Nanobody variants against an EthD domain-containing protein

The target is an EthD domain-containing protein from Diaporthales.

Target sequence: MSTTPQLLVTILYPSVEGATFDLEYYNNKHLPLVAEKWGKHGLTSYYVADLRGAPGPYSIQSTIIWEGSIETFQRAATEDGAEVHADVANFSSEKPIALVGPVVKSQI

Starting nanobody, numbered sequentially along the chain: DVQLVESGGGLVQAGGSLRLSCAASGFTEDVSIAYWGRQAPGKGREWVSGISLAFDLQAYASSVKGRFTISRDNAKNTLYLQMNNLKPEDTALYYCARETVPRGKTYTYWGQGTQVTVSS

The two are predicted to dock like this:
């Protein structure tokens, strides 16, 4: 039974005209960097979905499963996030959008 | 040259307010993170509050949450810390910092600091 709060941290990359995204770099370089920086703060796992096969406002979605309160994510992103933020230019022409919410229901 | 200059410190009674400013100049790279730290006499440095520009997020140390507000004015290239309901334990040298990551290496730039003294 989890008495520790959990979050979904969903990162969305816009699919505007002219946008580019290097999924190989993202999977093989960026996400390992994210795990290195945030694994000690609350990041436990993540999933990456490629949305480029259908029309819509976003091209790539990543959802992080985070053990901790929203405040612990905010602190990780502001205290230990400089390299994560700066690395975005190496794979995406567009800045991501972050959606952060506490988990209110889960079921396997 | 990169320069960070803090101002707005001073002597204030407990319960009072101050607004600190940190003017930045000379940066040619994007700033990834901006933050305020403080150092009380005889103690180590303490992270106080930060802003992540990539995620448009801000965070606070538990000791200041609800009392301090970090903000930024991009047009003036200035970082602010609004400090309300000040307590004697907030007495410290307050400094701002900016982090850039050109070519994958993190560089931290620091100001000289501005003194905040809170009397009881």
């Amino acid at each position: 039974m989890s008495t520790t709060p959990q979050l979904l941290v969903t990162i969305l990359y816009p699919s505007v005209e002219g946008a580019t995204f290097d999924l190989e770099y993202y999977n093989n370089k960026h996400l390992p960097l994210v795990a290195e920086k945030w694994g000690k703060h609350g990041l436990t796992s993540y999933y990456v979905a490629d949305l480029r096969g259908a029309p819509g406002p976003y091209s790539i979605q990543s959802t992080i499963i985070w053990e901790g309160s929203i405040e612990t994510f905010q602190r990780a992103a502001t205290e230990d996030g400089a390299e994560v933020h700066a690395d975005v230019a190496n794979f995406s022409s567009e800045k991501p959008i972050a959606l952060v919410g506490p988990v209110v229901k889960s079921q396997i | 040259d990169v320069q960070l200059v803090e101002s707005g410190g001073g002597l204030v009674q407990a319960g009072g307010s101050l607004r600190l400013s940190c003017a930045a100049s000379g940066f040619t790279e994007d700033v990834s993170i901006a933050y305020w730290g403080r150092q009380a006499p005889g103690k180590g440095r303490e992270w106080v509050s930060g802003i992540s520009l990539a995620f448009d997020l801000q965070a606070y140390a538990s000791s200041v949450k609800g009392r301090f507000t970090i903000s930024r004015d991009n047009a003036k290239n200035t970082l602010y810390l609004q400090m309300n309901n000040l307590k004697p334990e907030d007495t410290a040298l307050y400094y701002c910092a900016r982090e850039t990551v050109p070519r994958g290496k993190t560089y931290t730039y620091w100001g000289q600091g501005t003194q905040v003294t809170v009397s009881s």

All structures and binding outcomes here are computed predictions, not measurements.

1. Problem: If the binder carried S32→D in CDR1 and V101→D in CDR3, would it bind more strongly? Solution: No, predicted binding weakens. Binder S32 hydrogen-bonds to target H85, and binder V101 rests against target A82, E83 and A86. With both aspartates, the binder cannot be placed reliably. Negative charge near target E83 may be unwelcome, though neither swap is tested alone. The starting design stays.

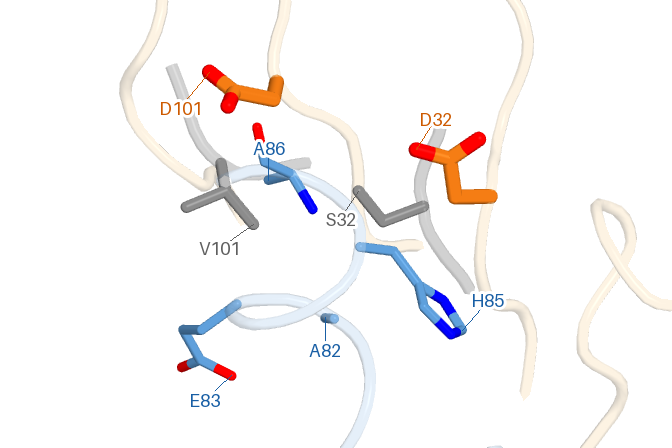
S32→D and V101→D beside target A82, E83, H85 and A86, with old side chains gray, new ones orange and target residues blue. Only one of the repeated predictions is pictured each time, with dashes for its possible hydrogen bonds; some don't hold up in repeat predictions, and the text doesn't count them.

2. Problem: With L57→I in CDR2, would the binder lose grip? Solution: No, its predicted grip tightens. Leucine touches only target F73, while isoleucine also reaches Q74 and A77. Branching closer to the backbone probably suits this helix, even though binder F55 loses contact with target I11 and A98. The swap is kept.

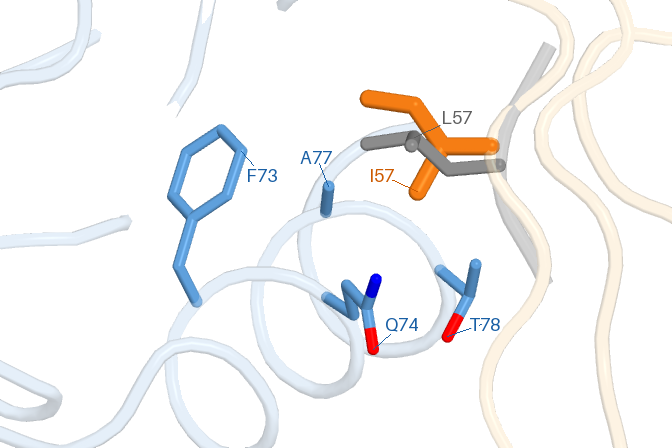
L57→I beside target F73, Q74, A77 and T78.

3. Problem: Does T106→V in CDR3 compromise recognition of the target? Solution: No, predicted recognition is essentially unaffected. Threonine hydrogen-bonds to target E83, and the similarly shaped valine lies against it instead, suggesting that the hydroxyl is dispensable. The binder retains T106.

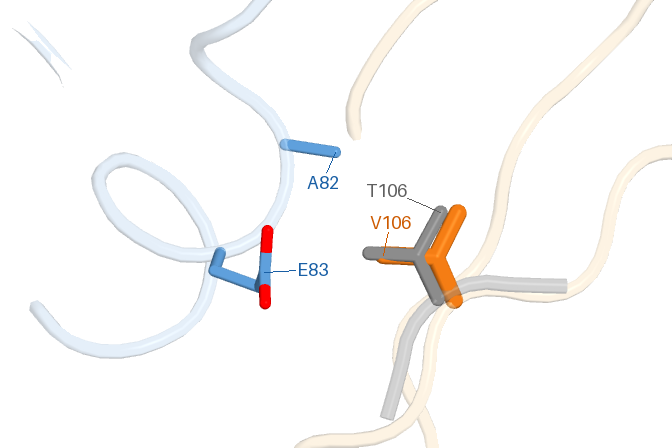
T106→V beside target A82 and E83.

4. Problem: If G50→Y went into CDR2, would the complex be more or less stable? Solution: Far less stable, the prediction says. Glycine just grazes target T78, and tyrosine leaves no credible binding arrangement. There is probably no room for a ring against this helix, so glycine stays.

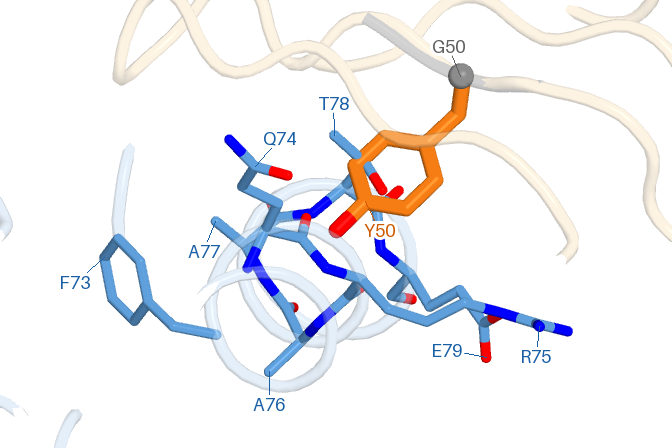
G50→Y laid onto the earlier design's pose, with target residues F73 through E79.

5. Problem: Would A54→S in CDR2 strengthen binding? Solution: No, predicted binding stays about the same. Alanine sits against target H85, whereas serine only brushes H85 and K95. The added hydroxyl appears to gain nothing, and the swap is dropped.

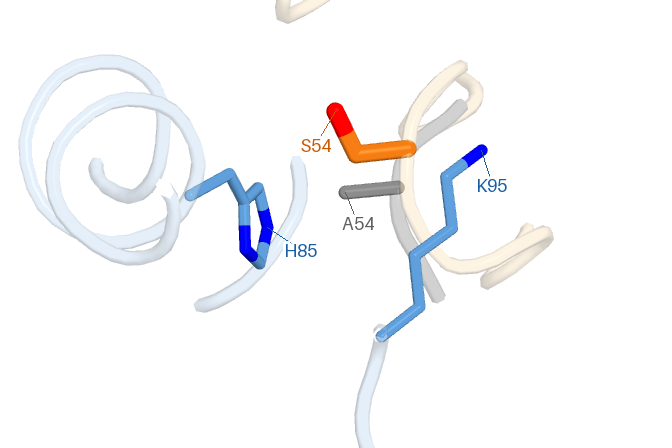
A54→S beside target H85 and K95.

6. Problem: If the S32→Y variant were made, would it lose grip? Solution: No, its predicted grip tightens greatly. In the best design so far, this CDR1 serine contacts only target A82, while tyrosine spans A82, H85 and A86. Its broad ring plausibly covers the surface formed by two small alanines and a histidine. Binder T106 also gains a backbone hydrogen bond to target E83. The swap is carried forward.

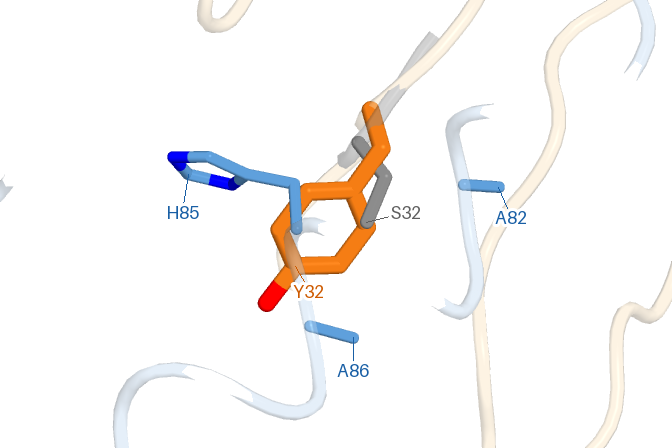
S32→Y beside target A82, H85 and A86.

7. Problem: Do G50→S and I57→L, both in CDR2, compromise recognition? Solution: Yes, predicted recognition suffers severely. Binder G50 lies close to target T78, and binder I57 meets target Q74 and A77; the variant has no dependable placement. Since the starting design docks with leucine at 57, crowding by serine is the likelier cause, though it is not isolated. Neither swap is kept.

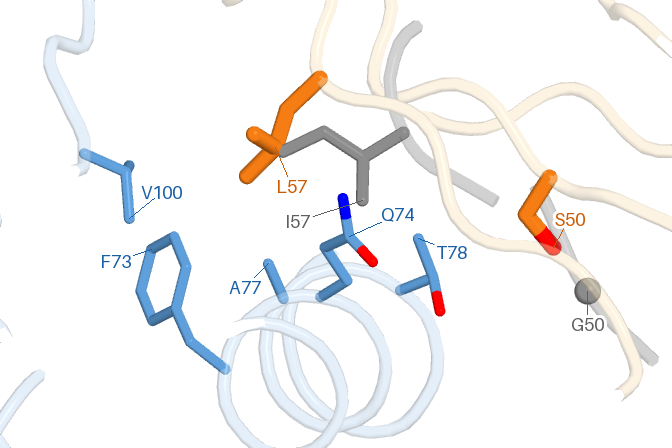
G50→S and I57→L beside target F73, Q74, A77 and T78.

8. Problem: With A54→L and F55→L in CDR2, would the complex be more or less stable? Solution: More stable, as modelled. Binder L54 keeps alanine's contact with target H85, adds K95 and P96, and forms a backbone hydrogen bond to K95. Binder position 55 touches target H85 either way, and framework W47 gains contact with target E79. The longer reach at 54 may explain the gain, but the swaps share the credit. Both are kept.

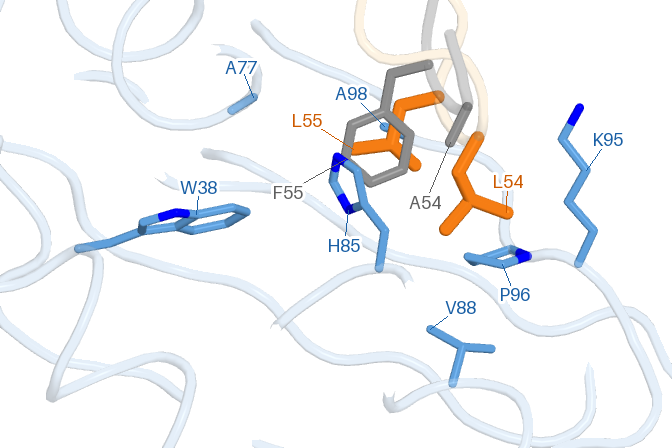
A54→L and F55→L beside target H85, K95, P96 and A98.

9. Problem: If the binder carried Q58→T in CDR2, would binding get stronger? Solution: No, it is predicted to stay about the same. Both side chains merely skim target Q74, and an added contact between binder I57 and target A77 brings no evident benefit. Glutamine remains.

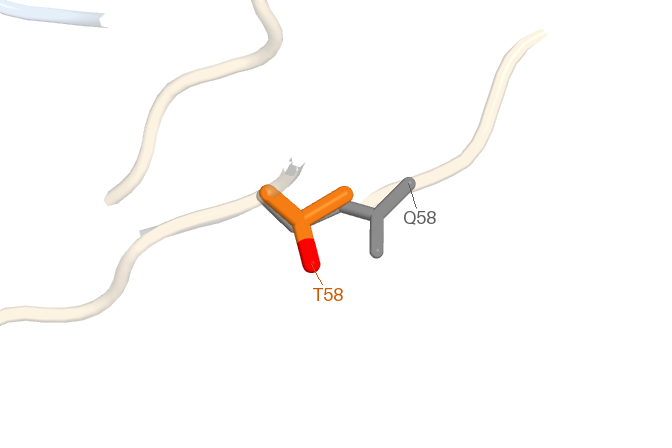
Q58→T, with no target residue near enough to draw.

10. Problem: Would a design with I51→T and I57→H in CDR2 lose grip? Solution: Yes, its predicted grip loosens. Binder position 51 still grazes target T78, and 57 still meets target F73 and Q74, although binder A59 loses target T78. These contacts explain little. Greater polarity might suit the helix less well or disturb the loop's own packing. Both swaps are dropped.

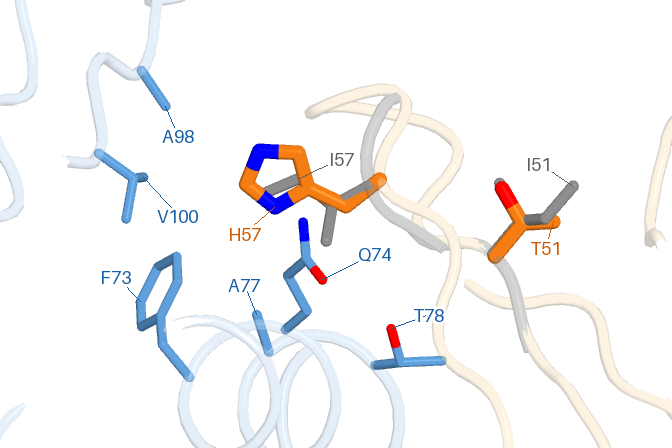
I51→T and I57→H beside target F73, Q74, A77 and T78.

11. Problem: Does L55→T in CDR2 compromise recognition? Solution: Yes, predicted recognition is compromised. Leucine presses against target H85, which the shorter, more polar threonine hardly reaches. Binder A59 also loses target R75, while binder I57 gains target A77. Position 55 seems to need more nonpolar bulk, and leucine stays.

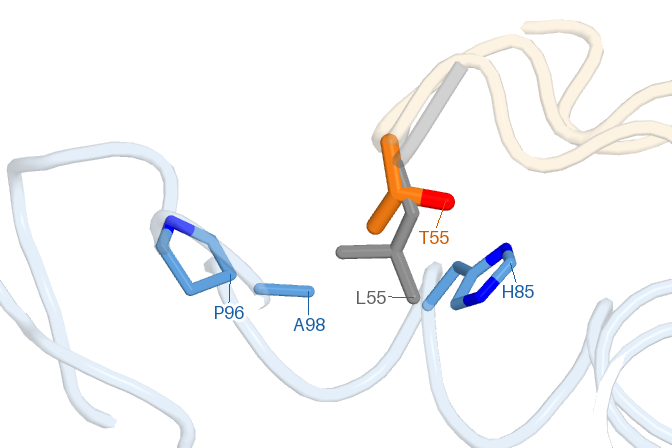
L55→T beside target H85, P96 and A98.

12. Problem: If I33→N went into CDR1 and L55→Y into CDR2, would the complex be more or less stable? Solution: Less stable, by prediction. Binder I33 covers target T78, G81 and A82; asparagine keeps A82 and hydrogen-bonds to the T78 backbone. Tyrosine leaves target H85 for I11, F73, I97 and A98. Among other shifts, binder S52 loses its hydrogen bond to target H85. Lost nonpolar packing at 33 may outweigh the new contacts, but either swap could be responsible. Neither is kept.

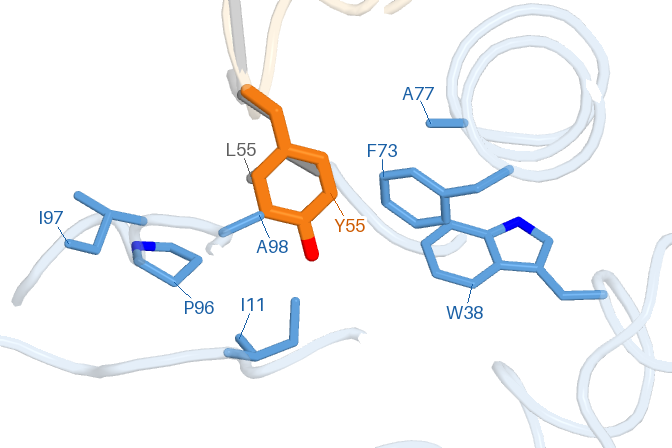
L55→Y beside target I11, F73, I97 and A98.

13. Problem: Would I33→A alone strengthen binding? Solution: No, it is expected to weaken instead. Alanine retains target A82 but gives up T78 and G81. Binder S52 and L55 both lose their hold on target H85, despite new CDR2 contacts with target A77, T78 and K95. Isoleucine probably fills the space over the target's glycine and helps seat the neighbouring loop, and it stays.

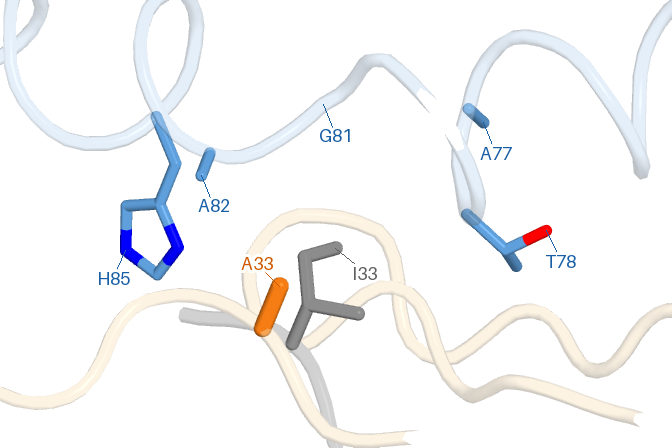
I33→A beside target T78, G81, A82 and H85.

14. Problem: With S52→R in CDR2, would the binder lose grip? Solution: Yes, its predicted grip loosens sharply. Serine hydrogen-bonds to target H85, whereas arginine yields no trustworthy arrangement of the complex. A long, charged side chain probably cannot fit so close to the helix. Serine is retained.

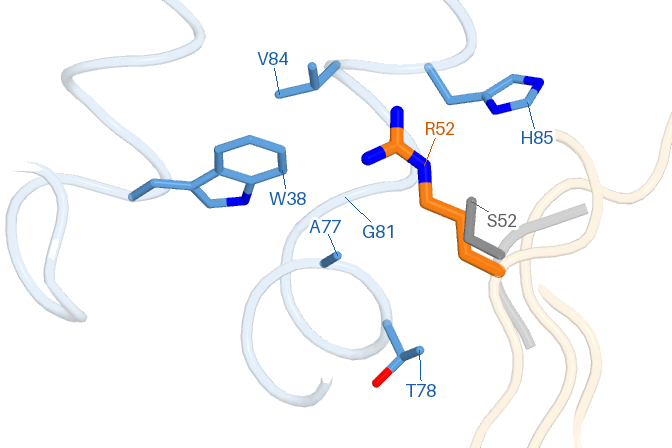
S52→R beside target W38, T78, G81 and H85.

15. Problem: Do Y32→N in CDR1 and A59→V in CDR2 compromise recognition? Solution: Yes, predicted recognition is far poorer. Asparagine keeps target H85 but loses A82 and A86, while valine meets target Q74, R75 and T78 just as alanine does. Binder W47, K65 and T106 also each lose a contact. Removing the ring is a likely cause, given design 6, although valine's extra bulk may contribute. Both swaps are dropped.

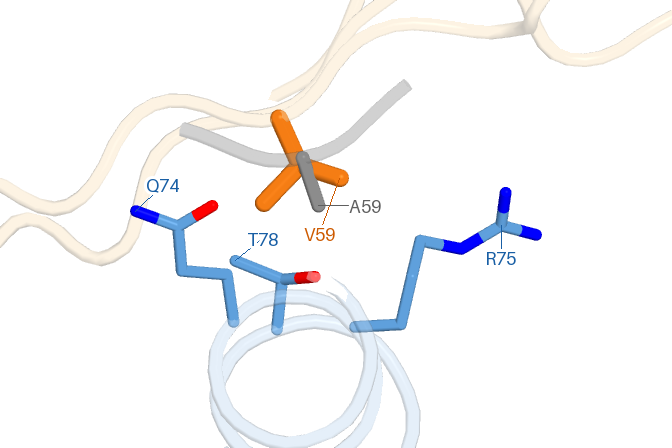
A59→V beside target Q74, R75 and T78.

16. Problem: If L55→M went into CDR2, would the complex be more or less stable? Solution: About equally stable, as computed. Methionine trades target H85 for P96 and A98, while binder L54 loses target P96 and binder I57 gains target A77. One set of nonpolar contacts apparently substitutes for another. Leucine remains.

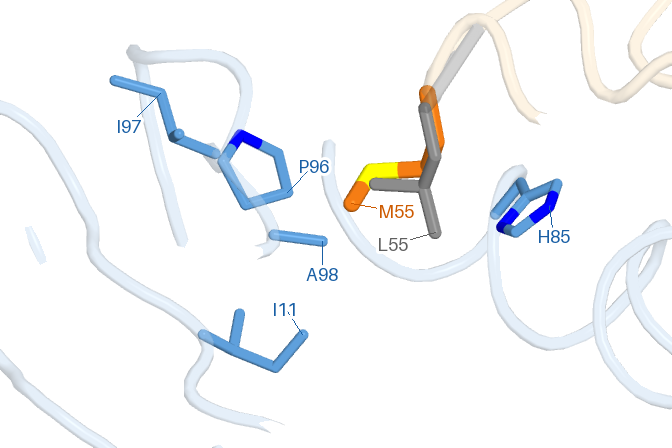
L55→M beside target H85, P96 and A98.

17. Problem: If the binder carried Q58→H in CDR2, would it bind more strongly? Solution: No, predicted binding stays about the same. Histidine, like glutamine, scarcely meets target Q74, which suggests a peripheral position. The best design so far is unchanged.

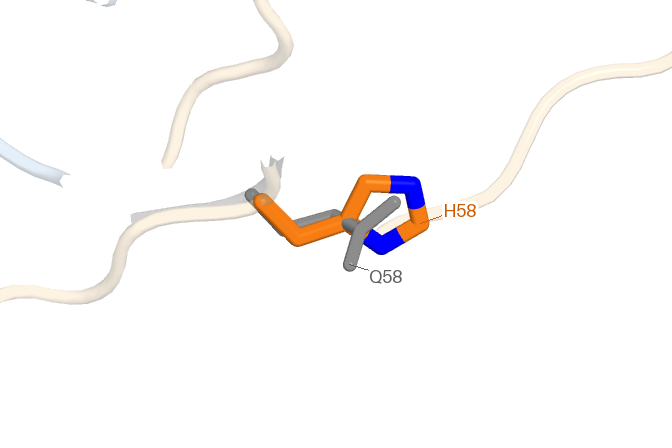
Q58→H, with no target residue near enough to draw.

18. Problem: Would G104→R in CDR3 loosen the binder's grip? Solution: No, its predicted grip is much the same. Glycine only brushes target E83, while arginine forms a hydrogen bond to target Y25 and a salt bridge with D87. The cost of stripping water from a flexible, charged side chain and holding it still may cancel those gains. The swap is not kept.

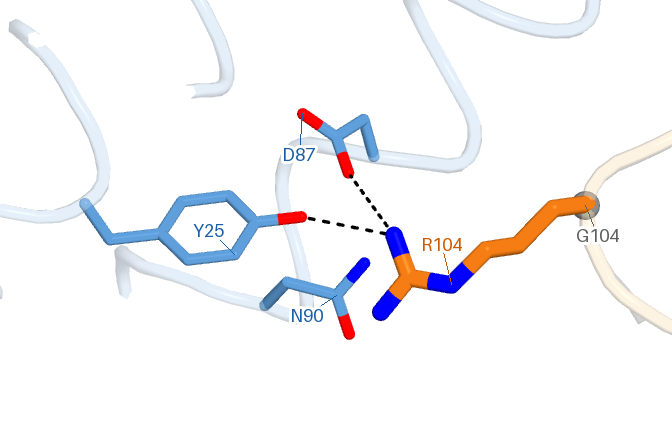
G104→R beside target Y25, D87 and N90.

The best design overall carries S32→Y, A54→L, F55→L and L57→I. It is predicted to bind far better than the start, with a confidently modelled interface.

Final sequence: DVQLVESGGGLVQAGGSLRLSCAASGFTEDVYIAYWGRQAPGKGREWVSGISLLLDIQAYASSVKGRFTISRDNAKNTLYLQMNNLKPEDTALYYCARETVPRGKTYTYWGQGTQVTVSS

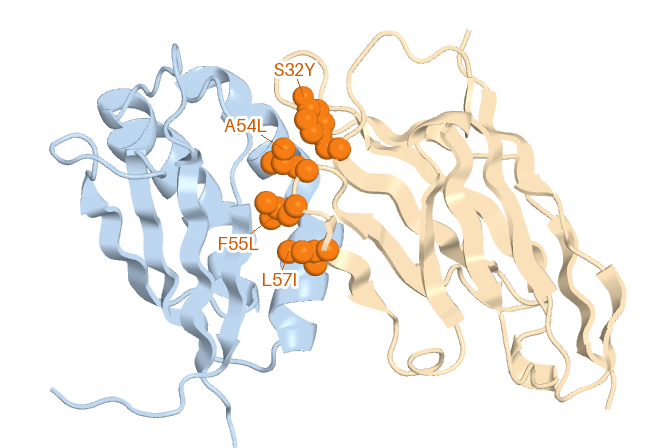
The whole final complex, with the target pale blue, the binder pale orange and side chains that differ from the start as orange spheres.

The predictions favor a binder that lays nonpolar side chains along the target's helical surface from F73 to A86. The clearest preference is tyrosine at binder position 32, covering target A82, H85 and A86. Isoleucine suits binder 33, over target T78 and G81, and binder 57, against target F73 and Q74. Leucines at binder 54 and 55 are favored as a pair, covering target H85 and the K95–P96 loop; methionine also serves at 55, but threonine does less well.

Small residues are favored where the fit appears tight: glycine at binder 50, and serine at 52 with its hydrogen bond to target H85. The predictions argue against enlarging those two, shrinking 32 or 33, or placing aspartates at 32 and 101 together. The swaps tried at binder 58, 104 and 106 make little predicted difference, even when one adds a salt bridge.